Side-chain chemistry at a nanobody interface with an HscB homolog

A helical surface that mixes charged and hydrophobic side chains poses a double problem: a binder must cover the nonpolar groups while leaving nearby charges either paired or in water. The site studied here, on a homolog of the co-chaperone protein HscB from Betaproteobacteria, was of this kind, and the binder was a nanobody. All structures and binding effects were model predictions, and experiments might show otherwise.

Target sequence: MEFFDIYEIEPSFSISESELKNKYLVLQKKYHPDRFAHSNIEQQKAALINSSLINDAYQVLKDDIKRAKYLLECNEIEITNHTNPEFLIKQMEYEEKIEDHRHDKSELISIQKELQEELEQYKVNLETDFNKKDFERASKQINEFIFIDKLHLKIKEKINQLD

Starting nanobody sequence: QVQLVESGGALVQPGGSLRLSCAASGFTRGYNLMRWYRQAPGKEREWVAGMNILWDSTSYEDSVKGRFTISRDDARNTVYLQMNSLKPEDTAVYYCNVRRRRDYWGQGTQVTVSS

Here is the predicted structure of the unmutated complex.
């Protein structure tokens, strides 16, 4: 898998974020276009290409959702918009709960904590699914994870607006 | 489009040497990892050697260490495999590979080590 190979990291959902960041900084130092400002045009173009590869791979691998999607893509799994009826109910309940309490900071913080716990559970489930190579189950878990992550971001913004 | 072309395969006596070439074209964004694989009759394709361009590093399968050397000509976008002290068990079709979002393979070049 190209992006993992760029960083010499074993393909996995769970990776060392500190290892990835350290390797990113080493490669960025080596290939940053500013270091080639007085080089010839071919060397400047190569530096841009290499810096772009390093950055693209980093942006995908540093993010849990993007890294999981990348792993599925590399295993030729299409992420379908398959809907779990129980999750749709849960989705509607969260959206209603957040809207009903949109002016109640204490309750929004309580909901935010529930969402954080949900996100951690999805990470555990995804780690298990990828380790067992259950890519169909991982694909379904990712759709739910994405939604809960969006809710978590939404409620964080609403809490900040009340400050 | 993307194309990998191996060359340099031949019949050679045990103890002999060969240099394989892999010419890469059509990689508009470049590539980072070039690898050599080989496949003997009735066996699975196995990794032989690799070069990571961004890290300036090389790696080798244990049975070829010290005998095979991977190198690159940046100007020609070509990777070489220098094979020395060849043994009959090195007889195989040799493939170059570039890994991007997926694997790209050449057509292969036959290496035969026989007296």
């Amino acid at each position: 898998m190209e992006f993992f190979d760029i960083y010499e990291i074993e393909p996995s959902f769970s990776i060392s974020e500190s290892e990835l960041k350290n390797k990113y900084l080493v490669l960025q130092k080596k290939y940053h276009p500013d270091r080639f400002a007085h080089s010839n045009i071919e060397q400047q173009k190569a530096a841009l290409i290499n810096s772009s590869l390093i950055n693209d791979a980093y942006q995908v691998l540093k993010d849990d959702i993007k890294r999981a999607k990348y792993l599925l893509e590399c295993n030729e799994i299409e992420i379908t918009n398959h809907t779990n009826p129980e999750f749709l109910i849960k989705q509607m309940e969260y959206e209603e709960k957040i809207e009903d309490h949109r002016h109640d900071k204490s309750e929004l913080i309580s909901i935010q904590k529930e969402l954080q716990e949900e996100l951690e559970q999805y990470k555990v489930n995804l780690e298990t699914d990828f380790n067992k190579k259950d890519f169909e189950r991982a694909s379904k878990q990712i759709n739910e994870f994405i939604f809960i992550d969006k809710l978590h971001l939404k409620i964080k913004e609403k809490i900040n607006q009340l400050d | 489009q993307v194309q990998l072309v191996e060359s340099g395969g031949a019949l050679v006596q045990p103890g002999g040497s060969l240099r394989l070439s892999c010419a890469a074209s059509g990689f508009t964004r470049g590539y980072n990892l070039m690898r050599w694989y080989r496949q003997a009759p009735g066996k699975e394709r196995e990794w032989v050697a690799g070069m990571n361009i961004l890290w300036d590093s090389t790696s080798y399968e244990d049975s070829v260490k010290g005998r095979f050397t991977i190198s690159r000509d940046d100007a020609r976008n070509t990777v070489y495999l220098q094979m020395n002290s060849l043994k009959p068990e090195d007889t195989a079709v040799y493939y170059c590979n570039v890994r991007r979002r997926r694997d790209y393979w050449g057509q292969g070049t036959q290496v035969t080590v026989s007296s």

Residues were numbered sequentially along each chain, not by an antibody scheme. In the starting model, the binder's CDR2 loop laid Leu54 and Trp55 against largely nonpolar target side chains, while arginines in CDR1 and CDR3 paired with acidic ones. This nanobody served as the initial working design, the best so far, from which each variant was made and against which it was judged.

When asparagine 52 to isoleucine and isoleucine 53 to leucine were applied in CDR2, binding was predicted to weaken. Asn52 had hydrogen-bonded to target Glu8 and the backbone of target Asp5, whereas Ile53 had only grazed target Tyr31. The variant could not be placed reliably, but an isoleucine side chain cannot form those hydrogen bonds, making position 52 the likelier cause.

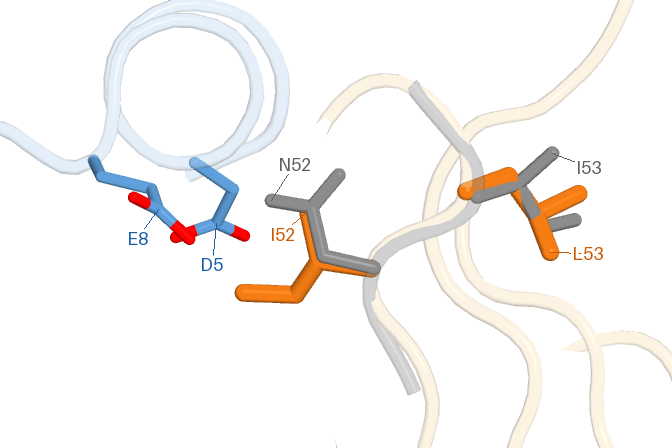
Asparagine 52 to isoleucine and isoleucine 53 to leucine, with old side chains in gray, new ones in orange, and target Asp5 and Glu8 in blue. Throughout, dashed lines are the polar contacts of just the one model drawn; the text follows the consensus of the predictions, so the two can differ.

With tryptophan 55 to tyrosine, the computed affinity fell. The tryptophan had rested against target Glu8, Lys23, Val26 and Leu27 and hydrogen-bonded to the backbone of target Ile6. No dependable pose emerged for tyrosine, whose smaller ring probably could not supply both the packing and the hydrogen-bond geometry of an indole.

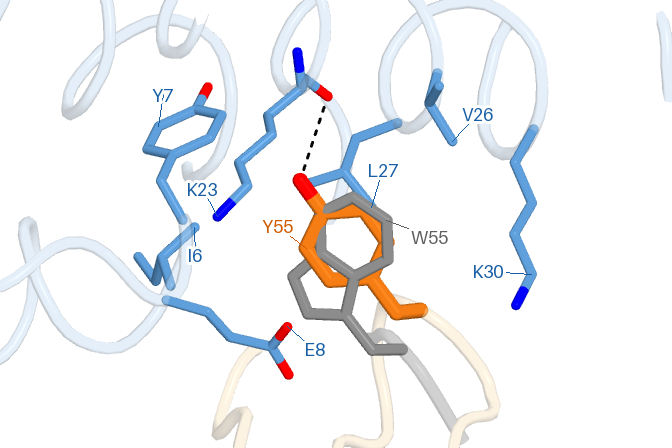
Tryptophan 55 to tyrosine, among target Ile6, Glu8, Lys23, Val26 and Leu27.

With serine 57 to threonine and arginine 101 to threonine in place, the modelled binder appeared to underperform the working design. Ser57 in CDR2 had hydrogen-bonded to target Glu8, and Arg101 in CDR3 had formed a salt bridge with target Glu73. Either crowding by the added methyl group or loss of the charge could have been responsible, and the new pose was too uncertain to tell.

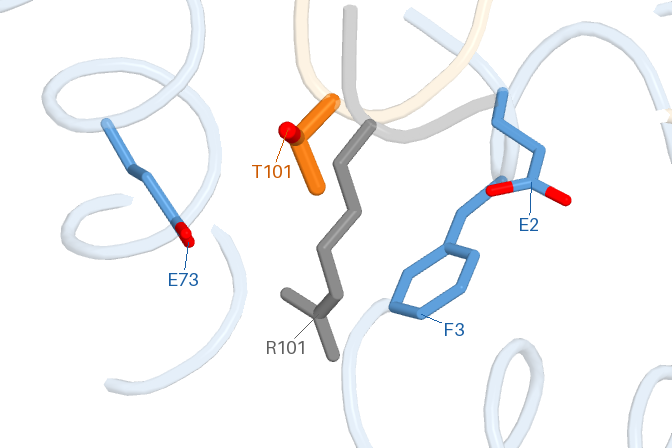
Arginine 101 to threonine, near target Glu2, Phe3 and Glu73.

A design combining tryptophan 55 to glutamate with arginine 101 to methionine was flagged by the prediction as probably looser than the working design. Its placement was unresolved. Glutamate would have exchanged a broad ring for a negative charge near target Glu8, and methionine could not have kept the salt bridge to target Glu73.

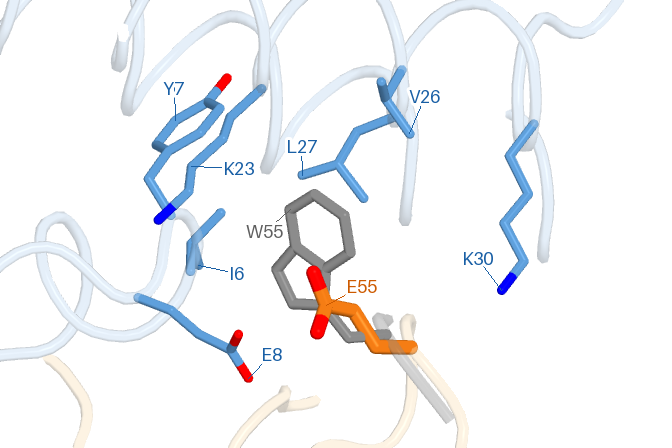
Tryptophan 55 to glutamate, laid onto the earlier pose beside target Ile6, Glu8, Lys23 and Leu27.

The variant with aspartate 56 to proline and arginine 99 to serine, set against the working design, was a weaker predicted binder. It gave up salt bridges from binder Asp56 to target Lys30 and from binder Arg99 to target Asp5. Proline may also have strained CDR2, although there was no trustworthy structure to show this.

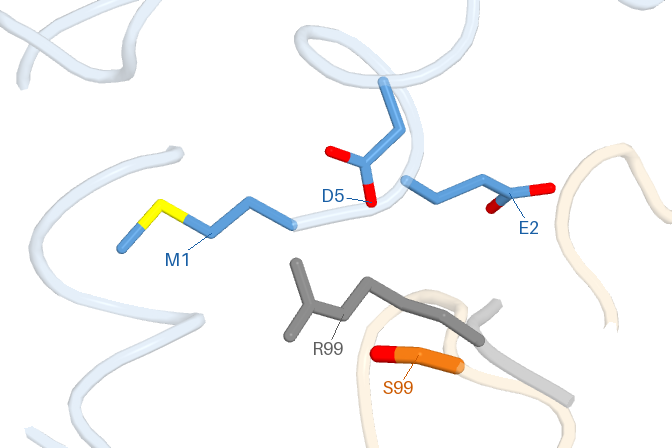
Arginine 99 to serine, near target Met1, Glu2 and Asp5.

Binding was computed for leucine 54 to methionine with aspartate 56 to serine, which together made little difference. Leu54 had packed against target Ile6, Tyr31, Asn50 and Ile54. Methionine exchanged Ile6 for target Leu27 and Leu53 and kept the backbone hydrogen bonds to target Lys30 and Tyr31. Serine only brushed Lys30, and binder Arg29 lost its salt bridge to target Asp56. New packing may have offset the lost charge pairs, and the starting nanobody remained the working design.

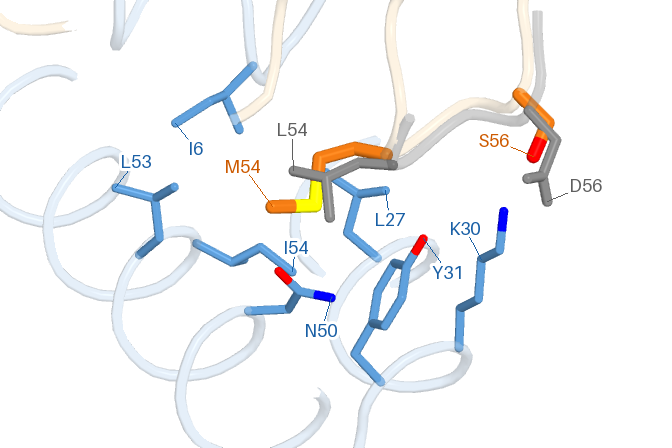
Leucine 54 to methionine and aspartate 56 to serine, with target Ile6, Leu27, Lys30, Tyr31 and Leu53.

When arginine 99 to tryptophan and arginine 101 to asparagine were applied, the hold on the target was expected to loosen. Neither neutral replacement could preserve the salt bridges to target Asp5 and Glu73. The pose was uncertain, but losing both charges while adding a bulky ring plausibly suited this acidic patch poorly.

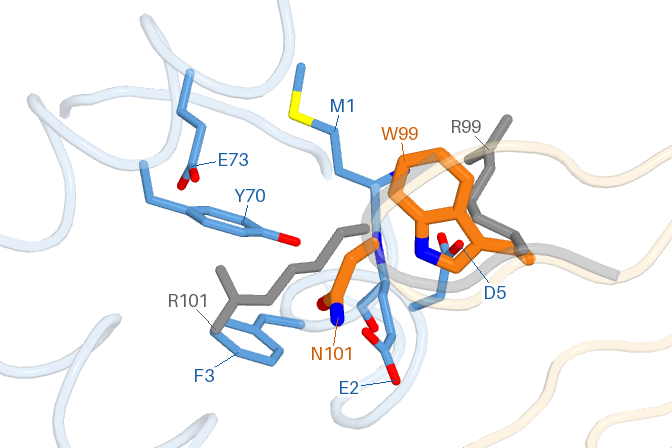
Arginine 99 to tryptophan and arginine 101 to asparagine, laid onto the earlier pose near target Met1, Glu2, Asp5 and Glu73.

With leucine 54 to phenylalanine and arginine 99 to glutamine, the predicted affinity rose. Phenylalanine kept the packing partners of leucine and also reached target Leu27 and Leu53, retaining the backbone hydrogen bond to target Lys30 but not that to Tyr31. Gln99 gave up the salt bridge to target Asp5 and lay only lightly against target Met1 and Glu2. Elsewhere, binder Asn52 gained packing against target Glu8, and binder Arg29 lost its bridge to target Asp56.

Wider nonpolar coverage may have helped, as may a less crowded set of positive charges in CDR3, but neither substitution was tested alone. Both entered the working design.

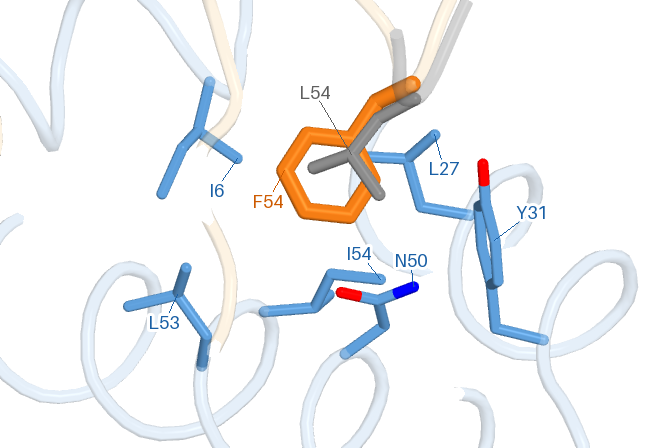
Leucine 54 to phenylalanine, among target Ile6, Leu27, Tyr31, Asn50, Leu53 and Ile54.

With arginine 35 to glutamate in place, the binder was predicted to fall far short of the working design. In that design, Arg35 of CDR1 formed a salt bridge with target Asp5. The variant had no reliable pose, but reversing the charge would have set two carboxylates together, probably turning attraction into repulsion.

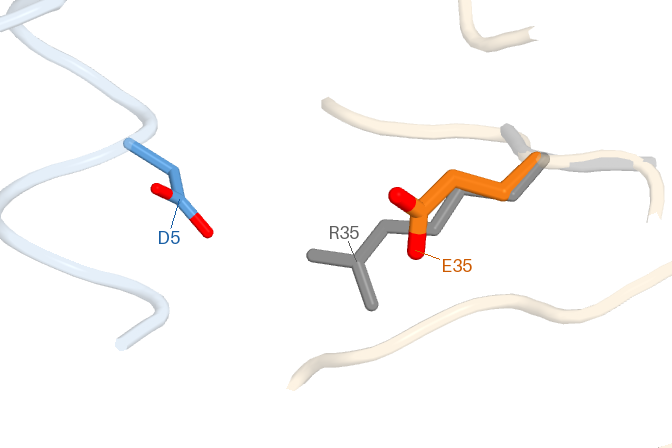
Arginine 35 to glutamate, laid onto the earlier pose beside target Asp5.

Phenylalanine 54 to arginine with tryptophan 55 to valine was flagged in the modelling as probably far looser. These neighbouring rings had covered the nonpolar surface around target Ile6, Val26, Leu27 and Tyr31. Although the new arrangement was unclear, arginine would be costly to bury there, and valine lacks both the reach and the hydrogen-bond donor of the indole.

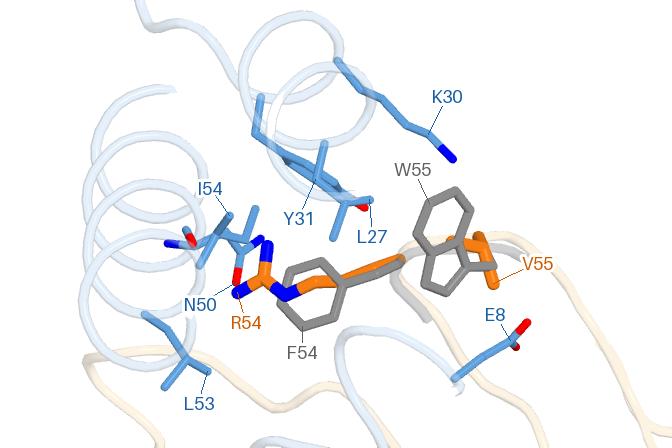
Phenylalanine 54 to arginine and tryptophan 55 to valine, laid onto the earlier pose with target Glu8, Leu27, Tyr31 and Ile54.

The variant with glycine 30 to arginine and aspartate 56 to phenylalanine was a much weaker predicted binder than the working design, and it could not be positioned with confidence. Gly30 in CDR1 had just skimmed target Ile49 and Leu53, where a long charged side chain may not have fitted. Phenylalanine also removed the charge that had paired with target Lys30.

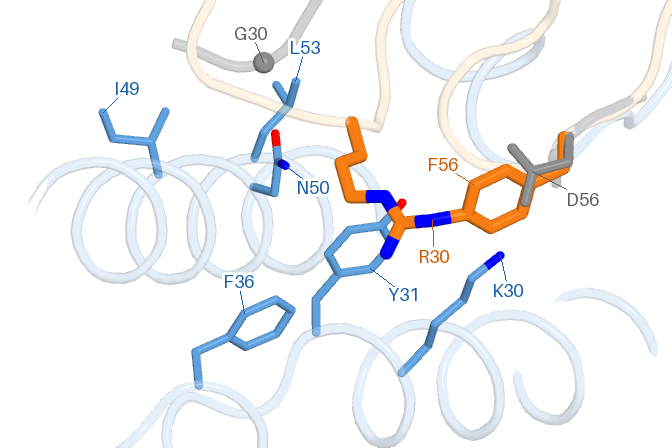
Glycine 30 to arginine and aspartate 56 to phenylalanine, laid onto the earlier pose near target Lys30, Tyr31, Ile49 and Leu53.

Binding was evaluated for phenylalanine 54 to glutamine with arginine 101 to tyrosine, which greatly lowered the predicted affinity. Arg101 made only marginal contact with target Glu2 and Glu73 in the working design, whereas Phe54 was extensively packed. A polar amide among target Ile6, Leu27 and Ile54 was therefore the likelier cause, though no firm pose supported that inference.

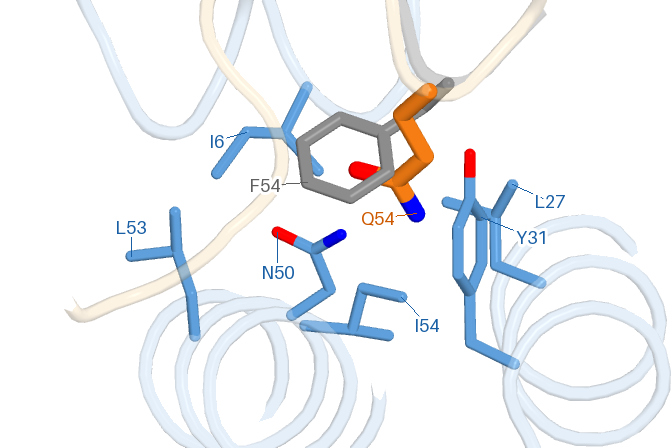
Phenylalanine 54 to glutamine, laid onto the earlier pose among target Ile6, Leu27, Tyr31 and Ile54.

When asparagine 32 to alanine was applied in CDR1, binding was predicted to strengthen, and the substitution was carried forward. Asparagine had packed against target Ile6, while alanine contacted both Ile6 and Asp5. A methyl group probably fitted more closely and avoided the cost of stripping water from an amide. The gain came despite loss of the bridge between binder Arg35 and target Asp5, suggesting that glutamate at position 35 had done more harm than simply removing that pair.

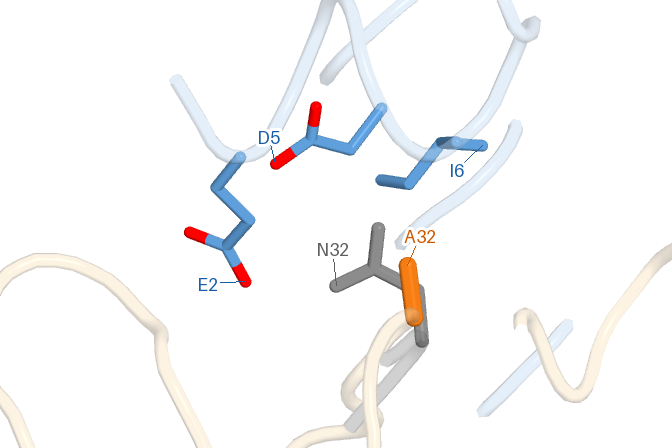
Asparagine 32 to alanine, near target Glu2, Asp5 and Ile6.

With leucine 33 to isoleucine and phenylalanine 54 to leucine, the computed affinity rose sharply, and both joined the working design. Leu33 in CDR1 had lain against target Asp5, and isoleucine, which branches nearer the backbone, reached target Ile6 as well. The restored Leu54 relinquished target Leu27 and Leu53 but recovered its backbone hydrogen bond to target Tyr31.

Nearby, binder Arg35 regained its bridge to target Asp5, binder Asn52 added a hydrogen bond to the backbone of target Ile6, and binder Gln99 settled against target Met1. The binder lost a bridge from Arg29 to target Glu2, along with packing from Ala32 to target Asp5 and from Asn52 to target Glu8. The loops may have seated better together, but the gain could not be assigned to either substitution alone.

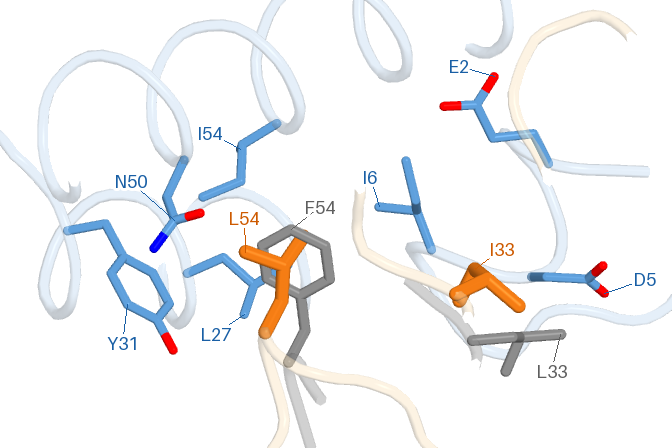
Phenylalanine 54 to leucine and leucine 33 to isoleucine, with target Asp5, Ile6, Leu27, Tyr31 and Ile54.

With isoleucine 53 to tyrosine and aspartate 56 to glycine in place, the modelled binder underperformed the working design by a wide margin. Ile53 had made a backbone hydrogen bond to target Tyr31, and binder Asp56 had paired with target Lys30. The variant adopted a different pose, in which Tyr53 found no consistent partner and the Gly56 backbone hydrogen-bonded to target Asn81. Added bulk and flexibility on either side of Leu54 and Trp55 may have unsettled the loop.

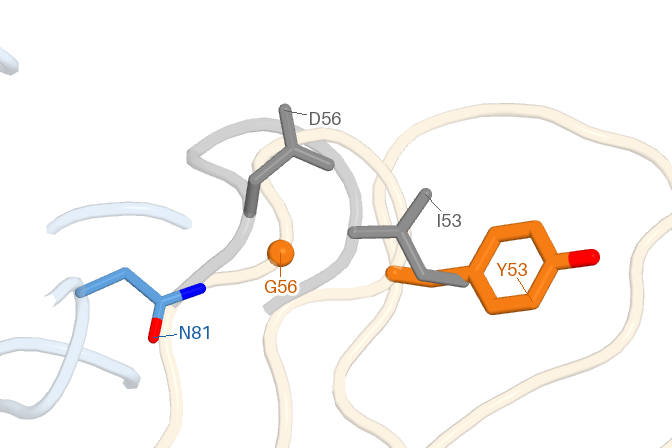
Aspartate 56 to glycine and isoleucine 53 to tyrosine, with target Asn81 and the old binder laid onto the new pose.

The best design overall therefore carried asparagine 32 to alanine, leucine 33 to isoleucine and arginine 99 to glutamine, with position 54 returned to leucine. It was predicted to bind far better than the starting nanobody, and its interface was modelled with confidence.

Final sequence: QVQLVESGGALVQPGGSLRLSCAASGFTRGYAIMRWYRQAPGKEREWVAGMNILWDSTSYEDSVKGRFTISRDDARNTVYLQMNSLKPEDTAVYYCNVQRRRDYWGQGTQVTVSS

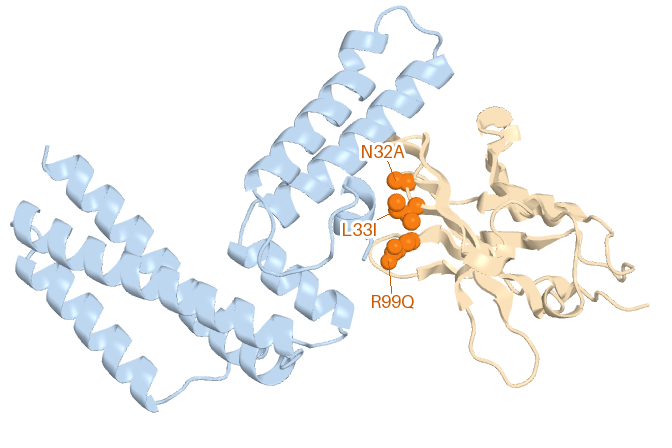
The final complex, with the target in pale blue, the binder in pale orange and side chains that differ from the start as orange spheres.

For this target, the predictions favored a hydrophobic centre in CDR2, with tryptophan at position 55 and a nonpolar residue at 54. Leucine occupied that position in the best design, although phenylalanine and methionine were accommodated in other combinations. Around this centre they favored short polar side chains, with Asn52 and Ser57 bonding to target Glu8 and binder Asp56 facing target Lys30, though serine at 56 was tolerated alongside Met54. In CDR1 they favored compact nonpolar residues, Ala32 and Ile33, against target Ile6. Binder arginines 29, 35, 100 and 101 met target Asp56, Asp5, Glu2 and Glu73 respectively, while neutral glutamine sufficed at 99.

The predictions most directly disfavored a negative charge at binder position 35 and the smaller tyrosine ring at 55. On the less certain evidence of paired substitutions, they also argued against polar or charged residues at 54, loss of the amide at 52 or the arginine at 101, bulky residues at 30 or 53, and proline, glycine or phenylalanine at 56.